Designing a minibinder against an Elusimicrobiota protein domain

The surface this binder covers is an exposed strand edge, with neighbouring loops and a patch of helix, on the S-adenosyl-l-methionine hydroxide adenosyltransferase C-terminal domain-containing protein of an Elusimicrobiota bacterium. All structures and binding effects described here come from computation, not from experiment.

Target sequence: MTLQNFSYEIKKLGNKKIVVGKYLFSDSFGNIITSLPEEVLNKNKIERYYLTICYKNKPMFKAKIKKCYADVKEKEFLAYVNSIGYIEVAINKANAYEFLKNKIDLTSSEFWLVYE

Starting binder, 66 residues: MTKEERKKYYEVGFAVGQILLENPNGLEQAKELLDKNGYELVDYEEPEKIEPDLLSVKFQFEKKKQ

The predicted pose of the binder on its target:
Amino acid sequence: MTLQNFSYEIKKLGNKKIVVGKYLFSDSFGNIITSLPEEVLNKNKIERYYLTICYKNKPMFKAKIKKCYADVKEKEFLAYVNSIGYIEVAINKANAYEFLKNKIDLTSSEFWLVYE
Amino acid sequence: MTKEERKKYYEVGFAVGQILLENPNGLEQAKELLDKNGYELVDYEEPEKIEPDLLSVKFQFEKKKQ
Repeated sequence: MTLQNFSYEIKKLGNKKIVVGKYLFSDSFGNIITSLPEEVLNKNKIERYYLTICYKNKPMFKAKIKKCYADVKEKEFLAYVNSIGYIEVAINKANAYEFLKNKIDLTSSEFWLVYE
Repeated sequence: MTKEERKKYYEVGFAVGQILLENPNGLEQAKELLDKNGYELVDYEEPEKIEPDLLSVKFQFEKKKQ
């Protein structure tokens, strides 16, 4: 696999701009690592983004992008850049993988990074 | 790939995707942007209308050969 073999998928929903990511794996805490690298974010405008977990083109769950865990209610989805530079999805005080695995097929799901 | 090259790759890719989705003559403009940044388009599928207000485009590009 070469560096140039990277496919790009972009969507537009009305006036909203979307970069499409995929499920890579879950860690031992049940956090979901996506294929969305931190470079797709404009870090000066983090509040303009949210992440939507989509299954069969239907938005199922929504997560705000956070710089830290402040202001996340218990059992709400959040997304953040993890230590290896990818956008990761978690549920505060819960296991995101265990919650999702019986509701959607993660391997055929999409992670829409939405910019308003 | 260096961190700077990786950032350029994603910034250019996002701009290309926006051009392809927003402009009827977007393919030519996208090719110009890629060329200007040292890239060339390798693969491209015309934008797909999934829902009345949901468009999608897929493409690949790579560094130009010298």

The binder pairs its third strand with the target's strand around Tyr8 to Lys12 and lays its first helix alongside. Replacements always refer to the binder, and each design is compared with the parent, the best design up to that point.

Problem. What happens when p.Leu54Gly and p.Leu55Phe enter the third strand together?

Solution. Predicted binding is much weaker. Leu54 rests against target Lys11, Leu13 and Trp112, whereas glycine only grazes Lys12 and Leu13. Phe55 keeps the backbone hydrogen bonding to target Lys12, and binder Ile50 settles against target Lys11. Lost nonpolar packing at 54 is the likeliest cause, though neither replacement is tested alone.

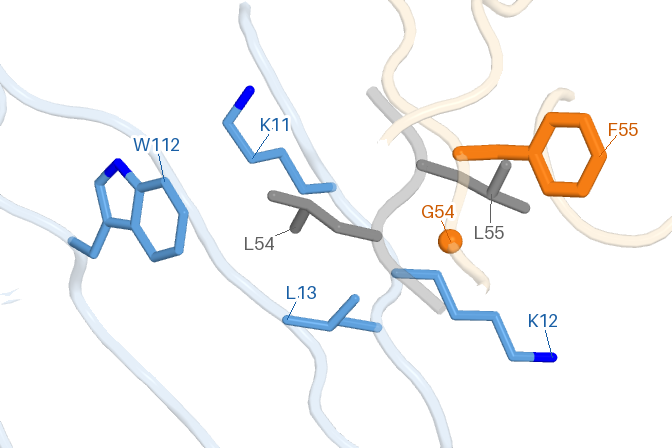
Replacements p.Leu54Gly and p.Leu55Phe near target Lys11, Lys12, Leu13 and Trp112, with old side chains gray, new ones orange and target residues blue. These views use one predicted model apiece and draw its polar contacts as dashes; the discussion ignores those that don't recur across predictions.

Problem. How does the first helix respond to p.Phe14Ala with p.Glu22Lys?

Solution. The pair weakens predicted binding. Phe14 lies against target Lys17 and Val19; alanine gives that up, showing only a backbone hydrogen bond to target Tyr8. Glu22 skims target Lys12 and Lys17, while Lys22 finds no lasting partner, and binder Tyr9 stops packing against target Phe6. Lost bulk and charge repulsion could both contribute.

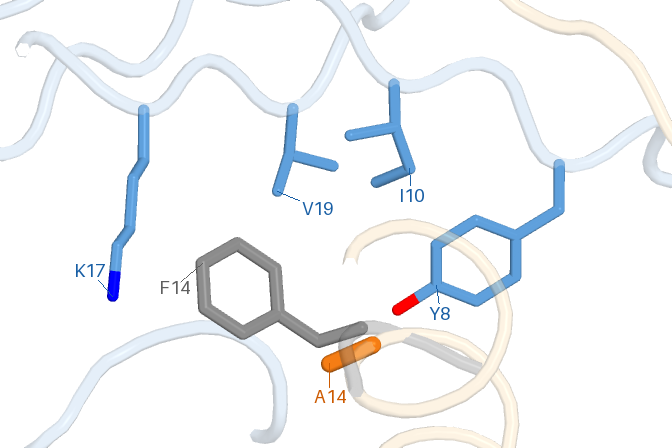
Replacement p.Phe14Ala with target Tyr8, Ile10, Lys17 and Val19.

Problem. What follows from p.Ile50Met in the second strand and p.Phe59Gln in the third?

Solution. Predicted binding is far weaker, and the binder cannot be placed reliably. In the parent, Ile50 hardly reaches the target, but Phe59 pairs with the backbone of target Tyr8 and packs against Tyr8 and Ile10. Putting a polar amide on that nonpolar patch is the more plausible culprit.

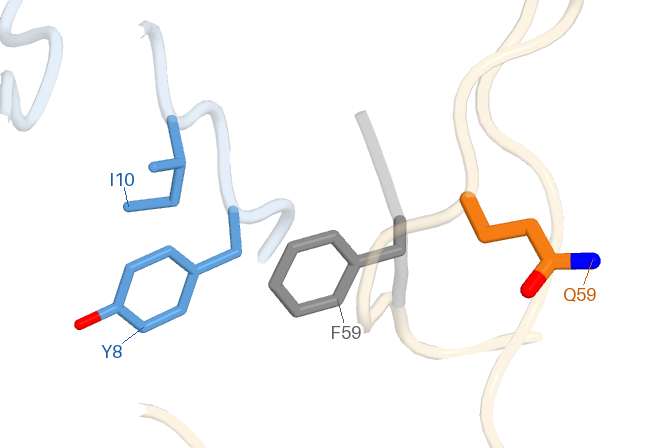
Replacement p.Phe59Gln, laid onto the parent's pose, with target Tyr8 and Ile10.

Problem. What does p.Leu21Gln do in the first helix?

Solution. It makes predicted binding much weaker, leaving no trustworthy model of the complex. Leu21 covers target Ile10 and Lys11. Glutamine is similar in size but polar, which suggests that this spot needs a hydrophobic side chain.

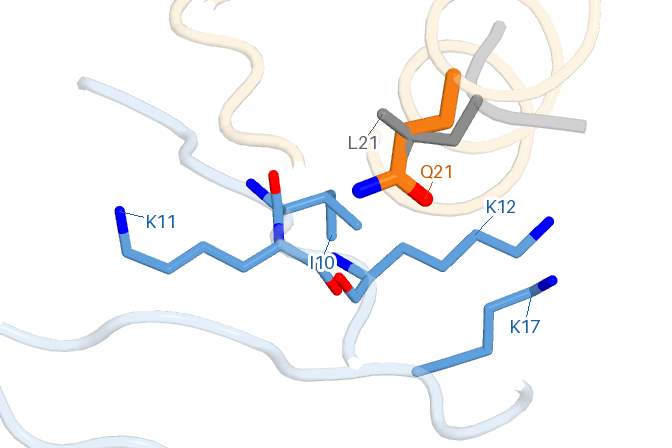
Replacement p.Leu21Gln with target Ile10, Lys11, Lys12 and Lys17.

Problem. How does its neighbour fare with p.Glu22Ile?

Solution. Predicted binding is weaker. Isoleucine packs against target Lys12, which glutamate only brushes, but it removes a negative charge near Lys12 and Lys17. That charge may be worth more than the added contact.

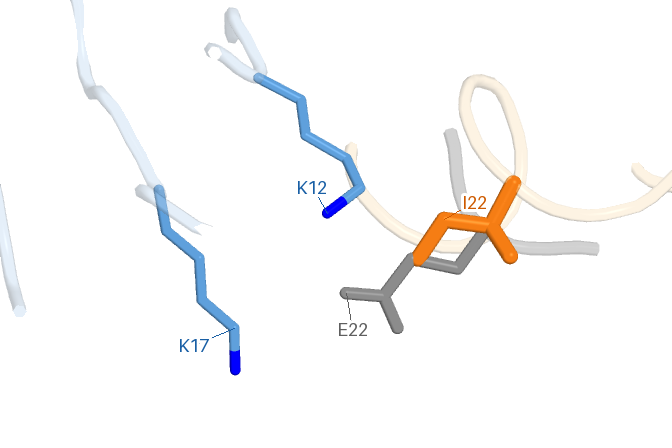
Replacement p.Glu22Ile beside target Lys12 and Lys17.

Problem. What is the effect of p.Gln60Leu in the third strand?

Solution. Predicted binding is about the same. Gln60 touches target Phe6 and Ser7 and hydrogen-bonds to Ser7. Leucine retains only the packing on Ser7, and binder Tyr9 also loses its packing on target Phe6. These contacts appear dispensable.

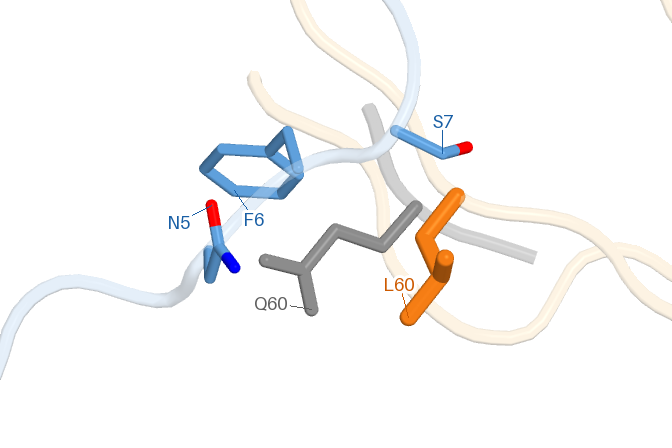
Replacement p.Gln60Leu near target Asn5, Phe6 and Ser7.

Problem. On the same strand, what comes of p.Lys58His with p.Glu62Asn?

Solution. The result is weaker predicted binding. His58 keeps lysine's packing against target Glu9 and adds a hydrogen bond. Asn62 packs against target Gln4 and Asn5 and hydrogen-bonds to Asn5, where glutamate merely grazes Gln4. Binder Phe14 also reaches target Ile10. These gains do not explain the outcome, although losing a positive charge beside Glu9 might.

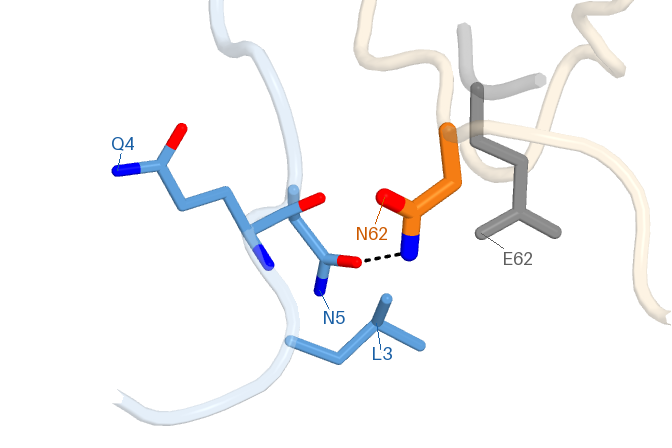
Replacement p.Glu62Asn with target Leu3, Gln4 and Asn5.

Problem. What does the charge reversal p.Glu62Lys do alone?

Solution. It leaves predicted binding essentially unchanged. Like glutamate, lysine only skims the target, near Gln4 and Asn5. Binder Phe61 gains backbone pairing with target Phe6, to no evident benefit. Charge at this fringe seems to matter little.

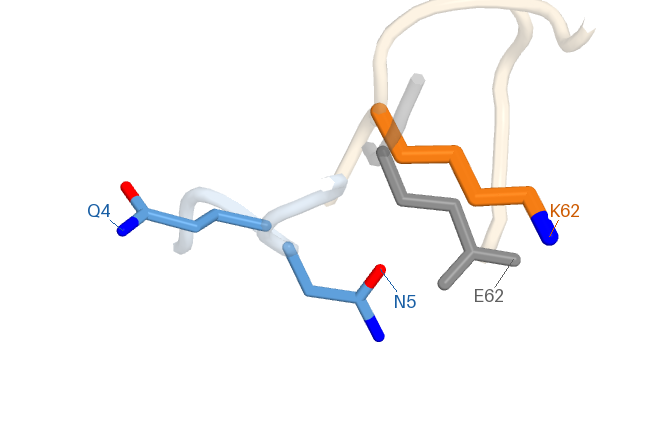
Replacement p.Glu62Lys near target Gln4 and Asn5.

Problem. How does a design fare with p.Lys7Tyr in the first helix and p.Leu54Glu in the third strand?

Solution. Predicted binding becomes much weaker. Tyr7 packs against target Glu39, which lysine barely reaches, and binder Lys3 gains a salt bridge to target Glu38. Glu54 forms a salt bridge with target Lys11 and still touches Leu13, but loses Trp112, while binder Ser56 loses its hydrogen bond to Lys11. As with glycine, the likely problem is removing leucine from a largely nonpolar site.

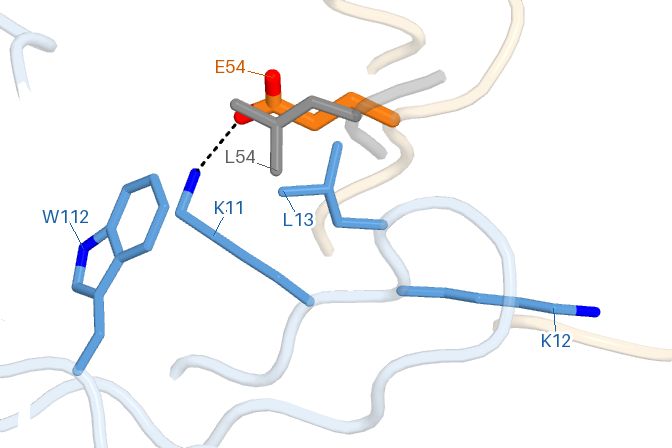
Replacement p.Leu54Glu with target Lys11, Lys12, Leu13 and Trp112.

Problem. What does p.Phe14Leu do in the first helix?

Solution. Predicted binding is stronger, and this design becomes the parent. The side chain's packing shifts from target Lys17 and Val19 to Val40, and binder Gln18 gains a hydrogen bond to Lys17. A compact aliphatic group may fit here better than a flat ring.

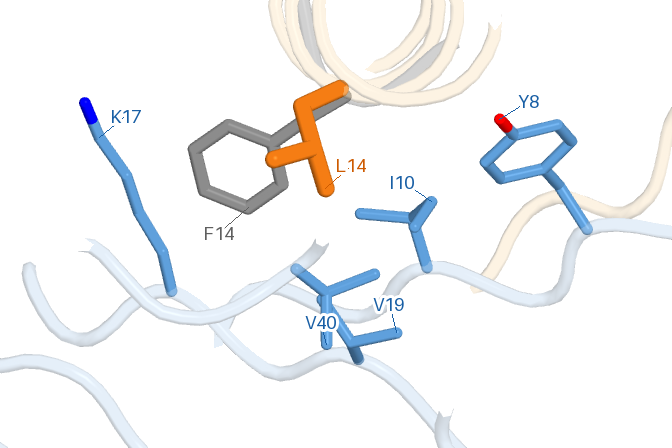
Replacement p.Phe14Leu among target Tyr8, Ile10, Lys17, Val19 and Val40.

Problem. What happens when p.Ile50Pro in the second strand accompanies p.Glu62Lys?

Solution. This combination gives weaker predicted binding. Pro50 loses isoleucine's faint contact with target Lys11 and Asn57, and Lys62 remains peripheral. Contacts shift elsewhere: binder Arg6 gains a hydrogen bond to the backbone of target Gly85, while binder Tyr9 loses one to target Phe6. Since p.Glu62Lys is neutral in the earlier parent, suspicion falls on proline, which lacks the backbone NH that strands use for pairing.

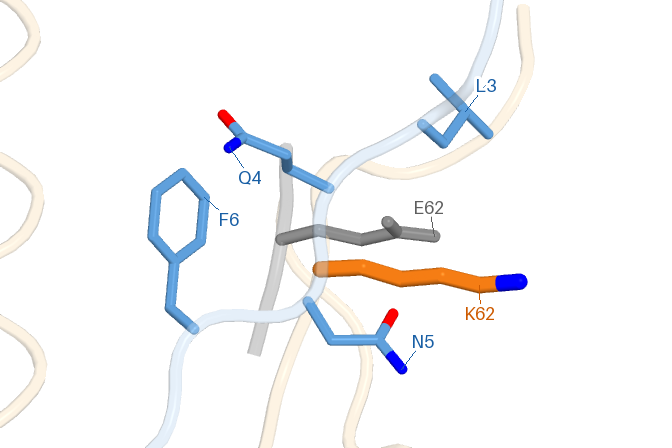
Replacement p.Glu62Lys with target Leu3, Gln4, Asn5 and Phe6.

Problem. How does the third strand take p.Leu55Lys with p.Lys63Met?

Solution. Much weaker binding is predicted. Lys55 keeps the backbone pairing with target Lys12, and neither residue at 63 engages the target. Despite small gains along the helix, binder Leu54 loses target Trp112, Leu21 loses target Lys11, and Gln18 loses its hydrogen bond to target Lys17. A positive charge near these lysines may unsettle the region, but the replacements are not separated.

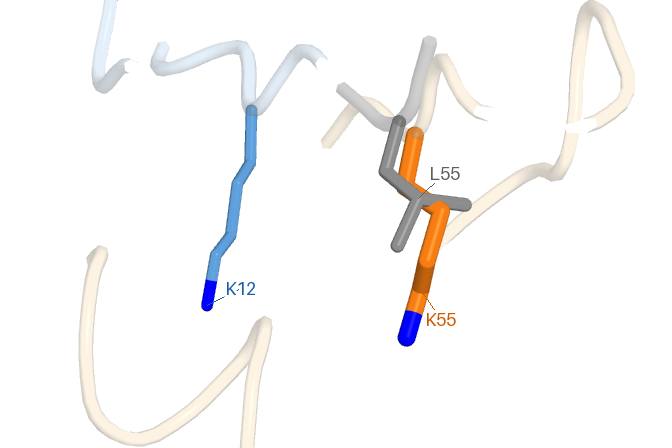
Replacement p.Leu55Lys beside target Lys12.

Problem. What is the effect of p.Lys49Glu in the second strand?

Solution. Predicted binding is weaker. Neither side chain has a lasting contact with the target, and binder Asp53 gains a hydrogen bond to the backbone of target Gly14. The contacts offer no explanation.

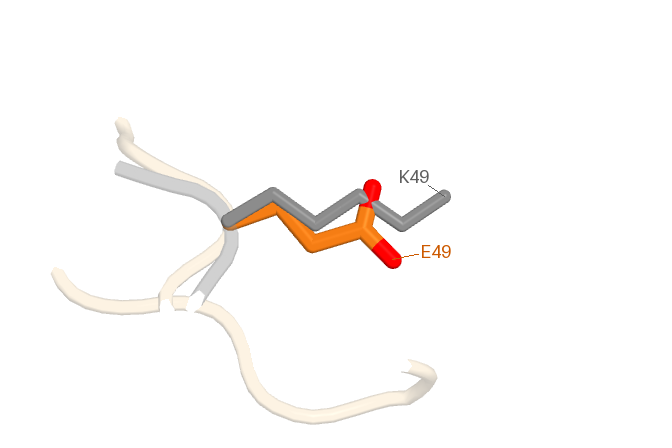
Replacement p.Lys49Glu, with no target residue close enough to be drawn.

Problem. What follows from p.Glu22Ser in the first helix and p.Phe61Gln in the third strand?

Solution. Predicted binding is far weaker, with no dependable placement of the binder. In the parent, Glu22 just brushes target Lys12, and Phe61 rests on target Tyr8. Losing nonpolar cover for that ring probably hurts, and losing the charge at 22 may add to it.

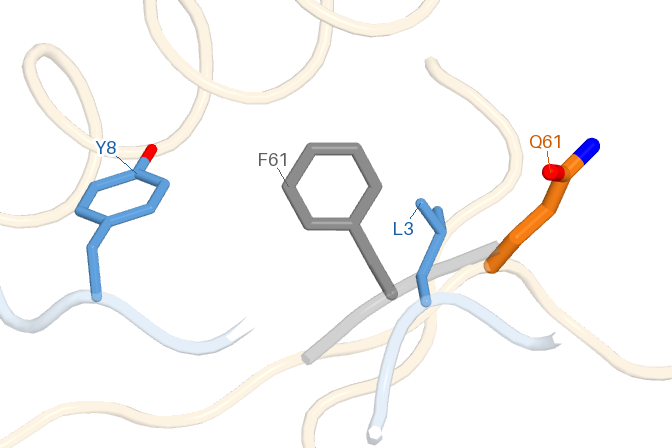
Replacement p.Phe61Gln with target Leu3 and Tyr8.

Problem. How does p.Lys49Glu fare together with p.Phe61Ile?

Solution. Together they give stronger predicted binding, and both pass into the new parent. Ile61 packs against target Tyr8 as phenylalanine does, while Glu49 stays clear of the target. Binder Asp53 again gains its hydrogen bond to target Gly14, but Gln18 loses its bond to target Lys17 and Gln60 its packing on target Ser7. Because p.Lys49Glu alone weakens predicted binding in the same parent, the gain points to isoleucine, whose branched shape suits strands.

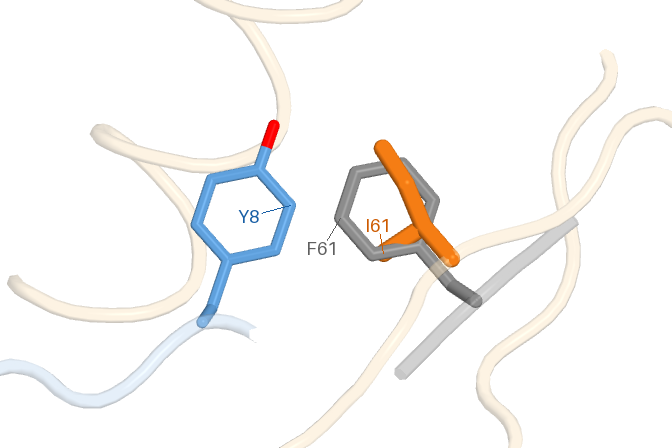
Replacement p.Phe61Ile against target Tyr8.

Problem. What does p.Val57Asn do in the middle of the third strand?

Solution. It leaves predicted binding much weaker and the binder's position uncertain. Val57 pairs through its backbone with target Ile10. Asparagine has the same backbone groups but is polar and less suited to strands, so it may destabilize the strand that presents them.

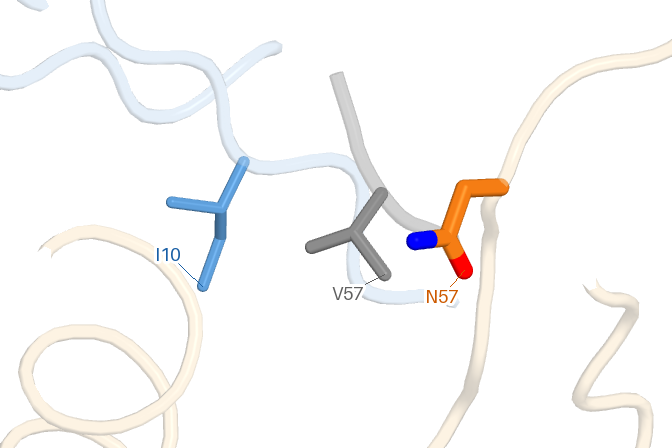
Replacement p.Val57Asn, laid onto the parent's pose, with target Ile10.

Problem. Back in the first helix, what comes of p.Leu14Gln?

Solution. Predicted binding is weaker. Glutamine keeps leucine's contact with target Val40 and adds Val19, while binder Gln18 and Gln60 pack against target Lys17 and Ser7 respectively. An amide between valines probably gives up water without finding hydrogen-bond partners.

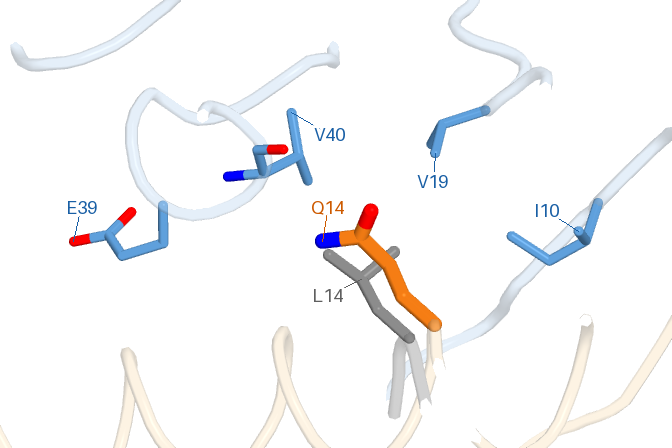
Replacement p.Leu14Gln with target Ile10, Val19, Glu39 and Val40.

Problem. What happens with p.Lys7Leu and p.Leu14Ile in the same helix?

Solution. Stronger binding is predicted, and both replacements are kept. Leu7, like lysine, scarcely meets target Glu39. Ile14 reaches target Val19 as well as Val40, as glutamine does, but with a nonpolar surface. Binder Gln18 and Glu22 gain packing against target Lys17 and Lys12 respectively. The contacts point toward position 14, though the credit cannot be divided.

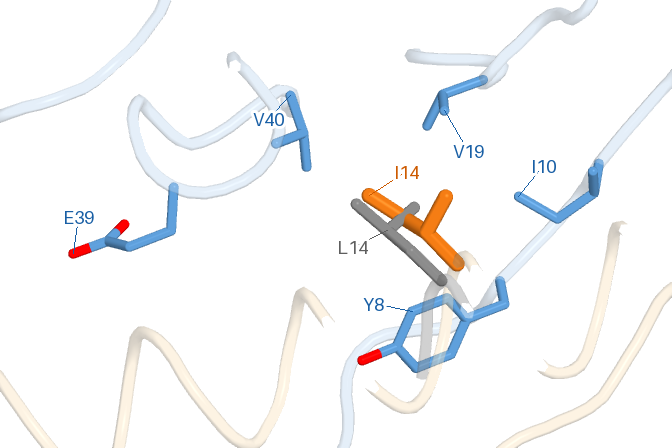
Replacement p.Leu14Ile with target Tyr8, Ile10, Val19, Glu39 and Val40.

This last design is the best overall. Relative to the start it carries p.Lys7Leu, p.Phe14Ile, p.Lys49Glu and p.Phe61Ile. Its predicted binding is much stronger, and its interface is modelled with confidence.

Final binder: MTKEERLKYYEVGIAVGQILLENPNGLEQAKELLDKNGYELVDYEEPEEIEPDLLSVKFQIEKKKQ

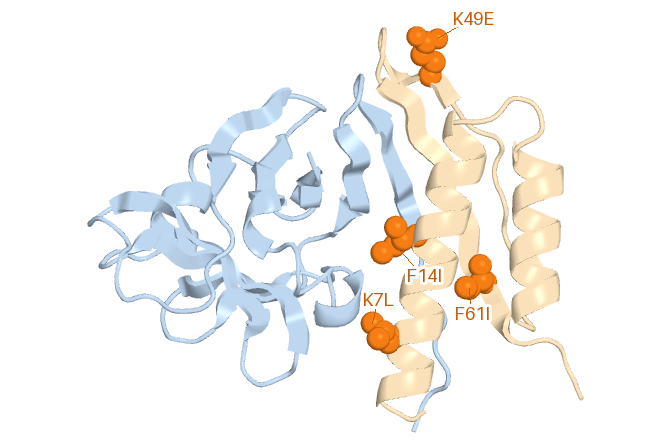
The final complex, with the target pale blue, the binder pale orange and side chains that differ from the start shown as orange spheres.

For this target, the predictions favor a regular strand, paired through binder Asp53, Leu55, Val57 and Phe59 with target Gly14, Lys12, Ile10 and Tyr8, and reinforced by nonpolar packing. That means leucine at binder position 54 against target Leu13 and Trp112, phenylalanine at 59 and isoleucine at 61 on target Tyr8, leucine at 21 over target Ile10, and a branched aliphatic residue at 14 against target Val19 and Val40.

Around this core, the predictions favor keeping binder Glu22, which ends in a salt bridge with target Lys17, and perhaps Lys58 beside target Glu9. Binder Arg6, Tyr9 and Tyr10 contact the target's Phe6 and Glu39 region but are never varied, while positions 60 and 62 tolerate some change. The predictions argue against polar side chains at binder positions 14, 21, 54, 55, 57, 59 and 61, and against glycine or proline in the strands, though several of these warnings rest on paired replacements. An added hydrogen bond or salt bridge is not enough to expect stronger binding.